Engineer: The target is the anti-sigma factor antagonist from Quadrisphaera setariae.

Target sequence: MEAAPASRPGGVGPIDVAAPVAAPGRAVVGLVLDSRQHSGWAVLRAAGEVDLFTADTFAEAIRALLPPAPVPSPRGVVIDLLQVAFMDSTGLGVLVGGYQRAKRSGRALRLTGTSDQLQMMLSVTGLAAVLEVFPDVEAATA

Starting minibinder: LSDKPLEEMTDKELIEYAQEVLELMGETHRKFANGEISREEARELNQKGKKQFLAFMKELRRREAQ

The predicted pose of the binder on its target:
């Protein structure tokens, strides 16, 4: 299904923030990232592994989606981890930093697609009480 | 970090093992970020930590299946 940018019927005017907006992807060896806008959220999809070699790229992508001017994603960021096979403590640090950044501006950071490995890390570290996990992107963006 | 086989650990010891593995991986990441170890050494330690955590998960799931 292909949708034209702004000015579609049902989305009157140039300020239709509900329309999907594709953003440029990012890649580094071991991790591929892309994002889109949905219902006031930036949805960041990650594929691969998050570790000490990819964490800076991951952190920069999250930071870029939480700009000081939140018009494109005023609600925050949803991070879709369905395609992430492994995440280590550096990756968890990035998620916590992103959560804190979102919170400082009245926005949220939400997770979905968490693997059993990541869920166990959140449990072992006590971060399951801090980082909100949702069953899918639709739930996370509701 | 214990050399004791995971199968011989109590449940408490197994959780403590997992926490120690994550702490050591965090230390590796801090050392690499600070330039204290080479990229090759960091890669080897990171792979070791990953294997250790995955082994913990395998043992925990074995116990849950009993």
């Amino acid at each position: 299904m292909e949708a034209a940018p702004a000015s579609r019927p049902g989305g009157v005017g140039p300020i239709d923030v509900a329309a999907p907006v594709a953003a440029p992807g990012r890649a580094v060896v071991g991790l591929v990232l892309d994002s889109r806008q949905h219902s006031g959220w930036a949805v960041l999809r990650a594929a691969g592994e998050v570790d000490l070699f990819t964490a800076d790229t991951f952190a920069e992508a999250i930071r870029a989606l939480l700009p000081p001017a939140p018009v494109p994603s005023p609600r925050g960021v949803v991070i879709d981890l369905l395609q992430v096979a492994f995440m280590d403590s550096t990756g968890l640090g990035v998620l916590v930093g992103g959560y804190q950044r979102a919170k400082r501006s009245g926005r949220a950071l939400r997770l979905t697609g968490t693997s059993d490995q990541l869920q166990m890390m959140l449990s072992v570290t006590g971060l399951a009480a801090v980082l909100e996990v949702f069953p899918d992107v639709e739930a996370a963006t509701a | 970090l214990s050399d004791k086989p995971l199968e011989e650990m109590t449940d408490k010891e197994l959780i403590e093992y997992a926490q120690e593995v994550l702490e050591l991986m965090g230390e590796t990441h801090r050392k690499f970020a600070n330039g204290e170890i080479s990229r090759e050494e960091a890669r080897e330690l990171n792979q070791k930590g990953k294997k250790q955590f995955l082994a913990f998960m395998k043992e925990l799931r074995r116990r849950e299946a009993q």

Analyst: All structures and binding effects discussed here are predicted, not measured.

Engineer: What happens with H29R and F53Y in the binder?

Analyst: Predicted affinity falls. In the starting design, our template, His29 on helix 1 rests against target Leu52 and Thr90, while the binder's Phe53 on helix 2 meets target Gln117 and Met121. The mutant has no reliable pose, and neither change can be blamed alone.

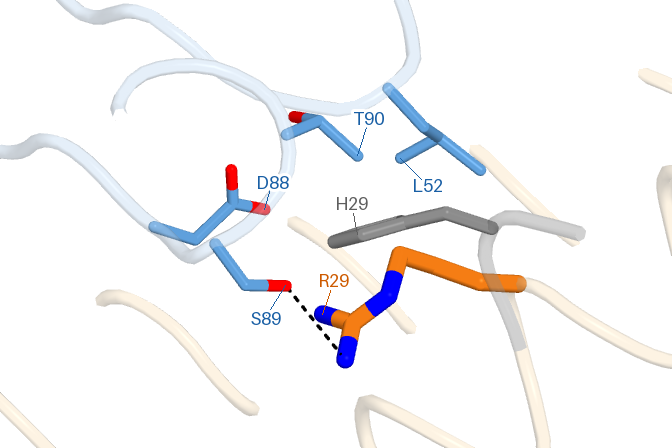
H29R beside target Leu52, Ser89 and Thr90, with the old side chain gray, the new one orange and target residues blue. Each close-up shows one of several predicted models, with close polar atoms joined by dashes; the text follows the consensus of the predictions, so the two can differ.

Engineer: And R61K?

Analyst: It scores level with the template, which stays. Arg61 on helix 2 forms a salt bridge with target Asp116, whereas lysine makes no lasting contact. That bridge seems to contribute little here.

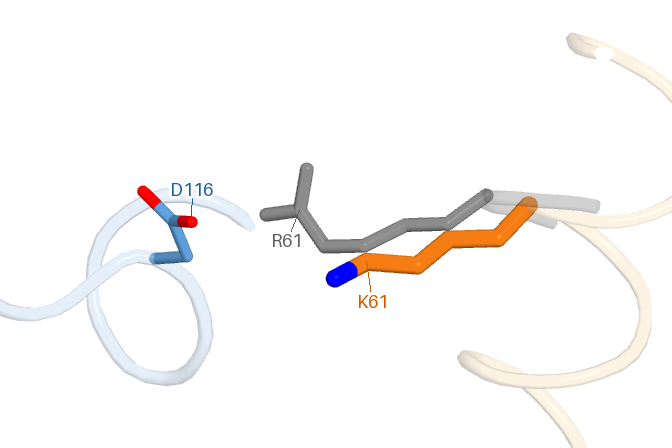
R61K near target Asp116.

Engineer: What about L22A with M57L?

Analyst: The pair is predicted to diminish binding. Binder Leu22 touches target Met121, and binder Met57 lies across target Asp116, Gln117 and Met120. Shortening one and branching the other might loosen that fit, but the mutant's placement is too uncertain to tell.

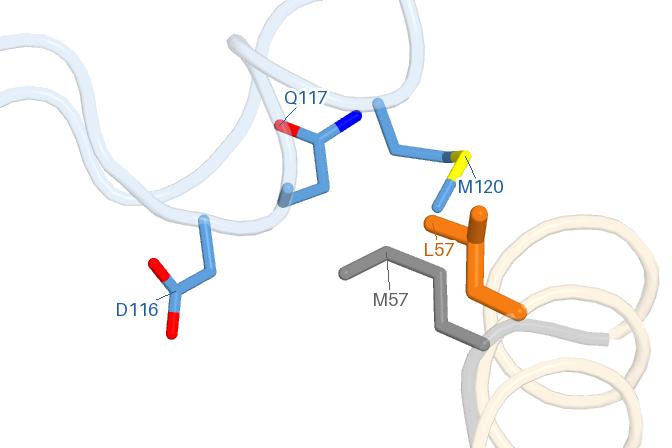
M57L beside target Asp116, Gln117 and Met120.

Engineer: How do R39L and L60G fare?

Analyst: They are predicted to be harmful. In the template, Arg39 leans on target Phe53 and Leu60 on target Met120. Glycine removes a side chain and tends to weaken helices, a possible cause, though no dependable pose emerges and the changes aren't separated.

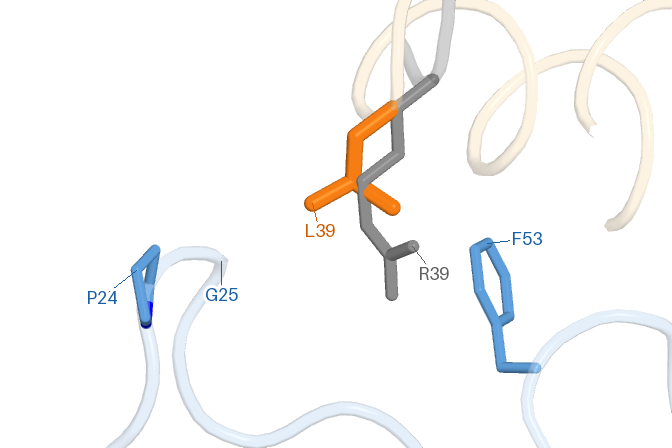
R39L with target Pro24, Gly25 and Phe53.

Engineer: Suppose M57L comes with L54E.

Analyst: Predicted affinity falls sharply. Binder Leu54 sits against target Phe86, and a charge beside that ring could be costly. The new contacts are unclear, however, and M57L may share the blame.

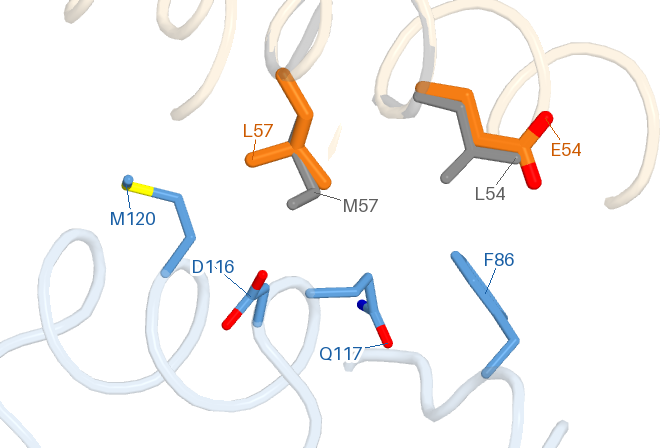
M57L and L54E laid onto the template's pose, near target Phe86, Asp116, Gln117 and Met120.

Engineer: What do L22H, R43F and M57A do together?

Analyst: This mutant scores below the template. It alters the binder's contacts with target Met121, Phe53 and Met120, respectively. Added polarity at 22 or lost bulk at 57 could matter, but there is no trustworthy pose to check.

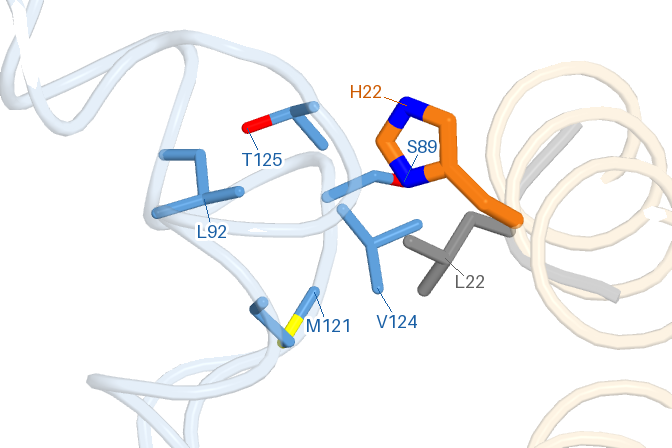
L22H laid onto the template's pose, near target Ser89, Met121 and Val124.

Engineer: And M25E, F53Y and R61K?

Analyst: Predicted affinity rises, and this becomes the template. Like the methionine before it, Glu25 touches target Asp88, but it adds hydrogen bonds to the side chain and backbone of target Ser89, perhaps offsetting the nearby like charge. Tyr53 keeps the old ring's contacts and hydrogen-bonds to the backbone of target Met121. Binder Asn46 gains a hydrogen bond to target Asp51, while Lys61 again lacks the salt bridge. The added bonds plausibly help, though no single change can take the credit.

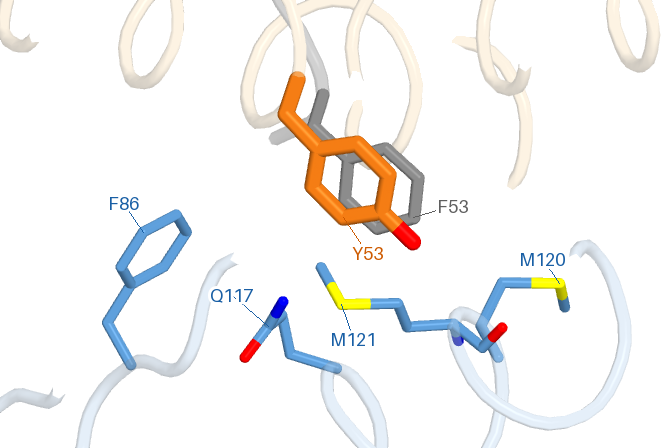
F53Y among target Phe86, Gln117, Met120 and Met121.

Engineer: What does K50A do to that template?

Analyst: It is predicted to destabilize the complex severely. Lys50 on helix 2 pairs its charge with target Glu49 and lies against target Phe86. Alanine lacks both charge and reach, which may be why the mutant finds no convincing pose.

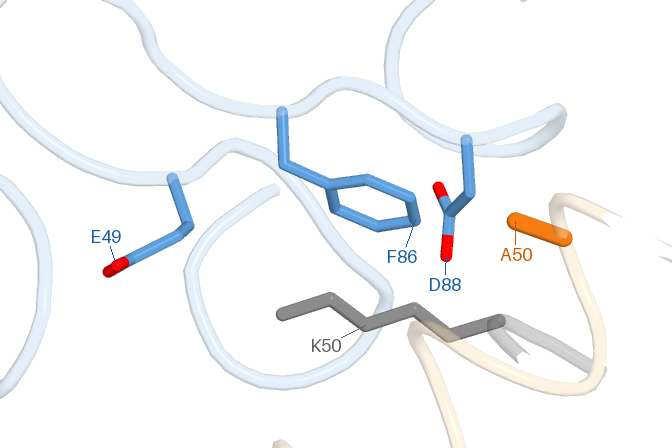
K50A near target Glu49, Phe86 and Asp88.

Engineer: How about H29L, F32I and R43L?

Analyst: The mutant scores far below the template and cannot be placed reliably. The three original side chains together cover target Leu52, Phe53 and Thr90. I infer that hydrophobicity alone doesn't satisfy this patch, and that shape or polar groups matter too.

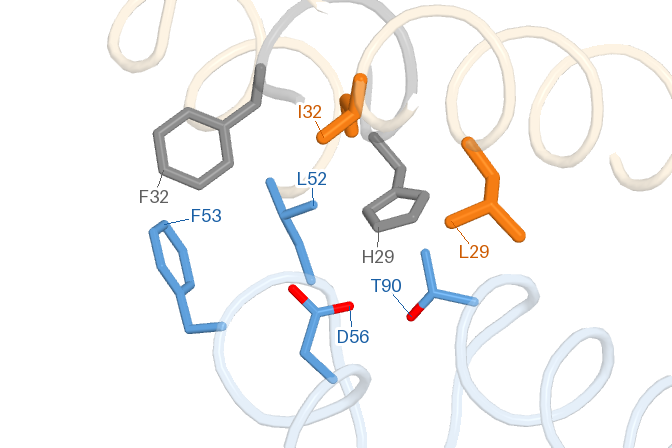
H29L and F32I beside target Leu52, Phe53 and Thr90.

Engineer: And H29R by itself?

Analyst: Predicted affinity falls steeply. Binder His29 fits against target Leu52 and Thr90, and this template apparently accommodates the longer, charged arginine poorly. With the pose uncertain, the contacts can't say why.

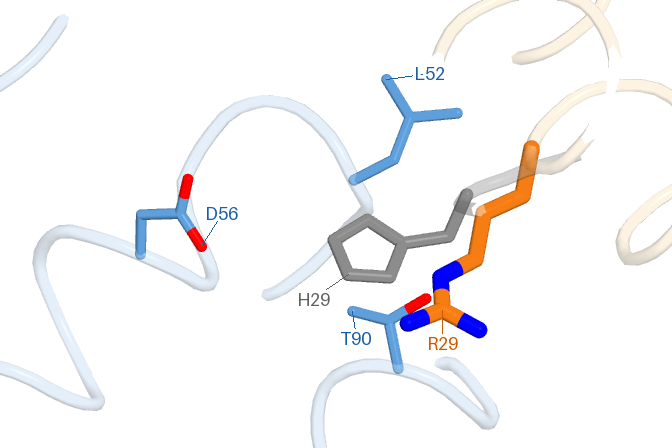
H29R near target Leu52, Asp56 and Thr90.

Engineer: What comes of L60K?

Analyst: It is predicted to boost binding and joins the template. Lysine touches target Met120 as leucine does, and binder Phe56 regains its starting contact with target Val124. Lysine's carbon chain may preserve the packing while its charged tip reaches water.

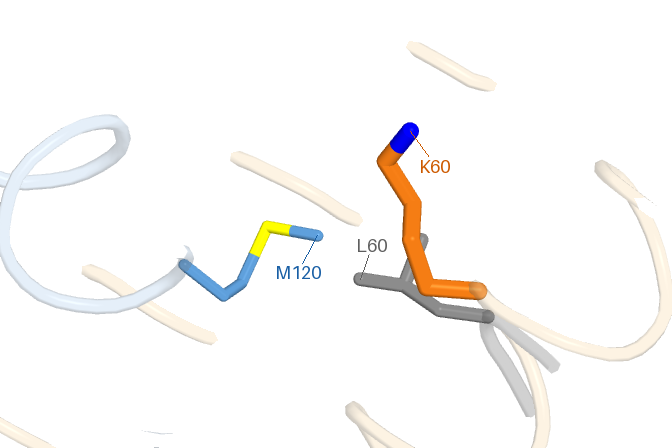
L60K beside target Met120.

Engineer: What about N46M with M57V?

Analyst: Together they are predicted to stabilize the complex, so both carry forward. Met46 gives up the hydrogen bond to target Asp51 but stays against target Leu52, arguably a better partner for a nonpolar chain. Val57 retains target Gln117 and Met120. Elsewhere in the binder, Tyr53 gains a hydrogen bond to the backbone of target Gln117, Lys61 reaches target Met120, and Leu22 loses a backbone hydrogen bond to target Ser89. Either change could be responsible.

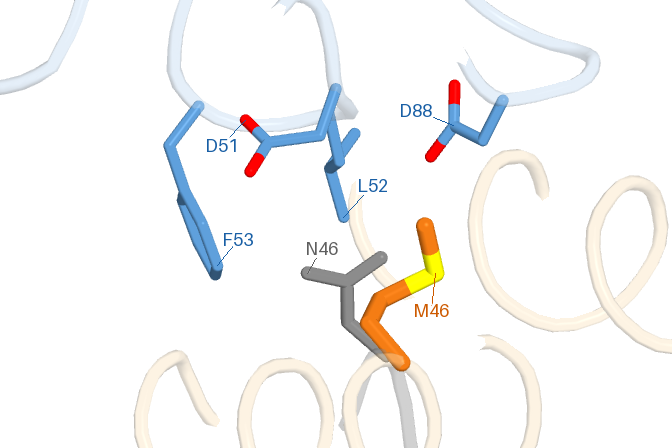
N46M among target Asp51, Leu52, Phe53 and Asp88.

Engineer: And R39A?

Analyst: It is predicted to be harmless, with no real gain, so the template keeps Arg39. Alanine only grazes target Phe53, suggesting that arginine's fuller contact is dispensable.

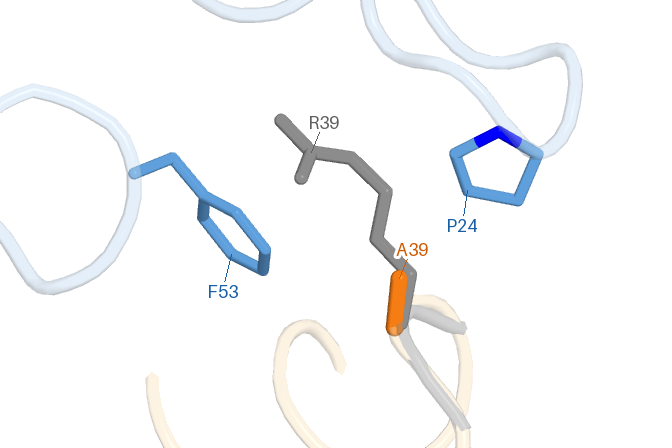
R39A near target Pro24 and Phe53, with the old binder laid onto the new pose.

Engineer: How does H29R fare with E44A?

Analyst: This mutant scores above the template and replaces it. Arg29 keeps histidine's contacts with target Leu52 and Thr90 and adds hydrogen bonds to target Ser89 and Thr90. Binder position 44 makes no consistent contact before or after, and Tyr53 loses its bond to target Gln117. Since H29R alone is predicted to be very harmful in an earlier template, its value seems to depend on E44A, the intervening changes at 46, 57 and 60, or both.

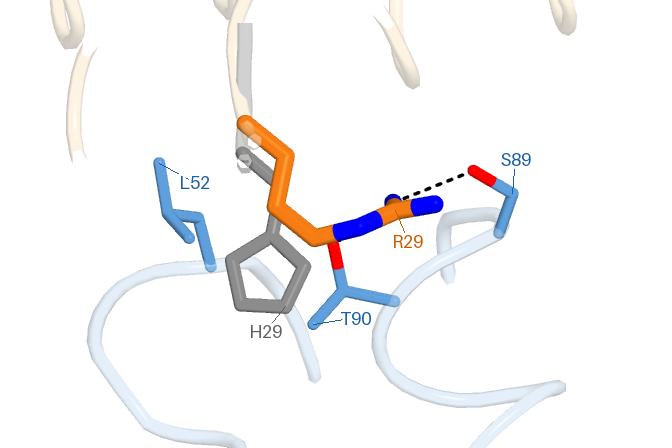
H29R beside target Leu52, Ser89 and Thr90.

Engineer: What happens with F32H and K50A?

Analyst: They are predicted to diminish binding greatly. His32 still meets target Leu52 but loses target Phe53, and Ala50 still touches target Phe86 but cannot bridge to target Glu49. The lost bridge fits the earlier K50A result, leaving the cost of F32H unknown.

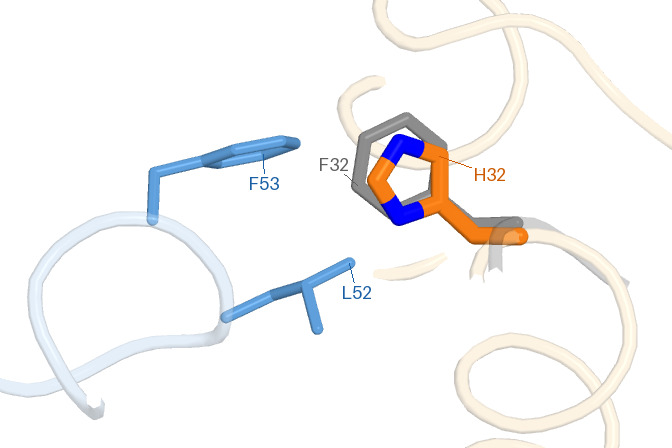
F32H next to target Leu52 and Phe53.

Engineer: And R29K, R43P and L54Q?

Analyst: Predicted affinity falls a long way. Lys29 keeps the packing but loses the hydrogen bonds to target Ser89 and Thr90, and Gln54 hardly reaches target Phe86. Pro43 still contacts target Phe53, though proline may distort helix 2. New contacts from binder Met46 to target Asp51 and Phe53, and a restored bond from Tyr53 to target Gln117, apparently don't compensate.

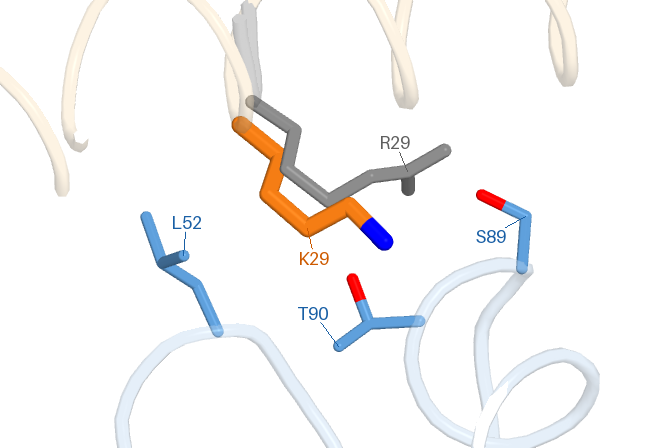
R29K beside target Leu52, Ser89 and Thr90.

Engineer: Which design is best overall?

Analyst: The one carrying M25E, H29R, E44A, N46M, F53Y, M57V, L60K and R61K. It scores far above the start, with a confidently predicted interface in which Lys61 does form a salt bridge with target Asp116.

Its sequence: LSDKPLEEMTDKELIEYAQEVLELEGETRRKFANGEISREEARALMQKGKKQYLAFVKEKKRREAQ

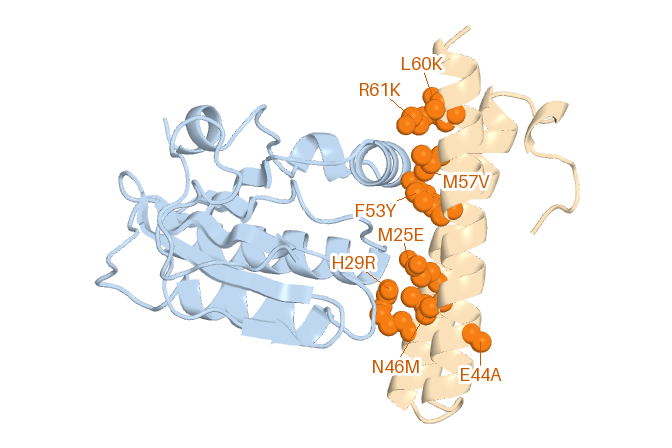
The whole final complex, with the target pale blue, the binder pale orange and side chains that differ from the start as orange spheres.

Engineer: So what does this target want from a binder?

Analyst: The predictions favor nonpolar packing with a few well-placed polar groups. The clearest requirement is binder Lys50, whose length and charge suit target Glu49 and Phe86, with nonpolar Leu54 beside the same ring. Binder Phe32 and Met46 cover the target loop bearing Leu52 and Phe53. Around target Ser89 and Thr90, the favored partners are the hydrogen-bonding Glu25 and Arg29, although arginine is favored only in the later background. Along the target helix from Gln117 to Val124, the binder offers Leu22, Phe56 and Val57 for packing, Tyr53 for a ring plus a hydrogen bond, and lysine in preference to leucine at 60.

Binder position 39 tolerates alanine, and 61 takes arginine or lysine. The predictions argue against removing Lys50. Less directly, since those changes come in groups, they also disfavor small or polar residues at 22, polar ones at 54, replacing Phe32, and putting glycine or proline in helix 2.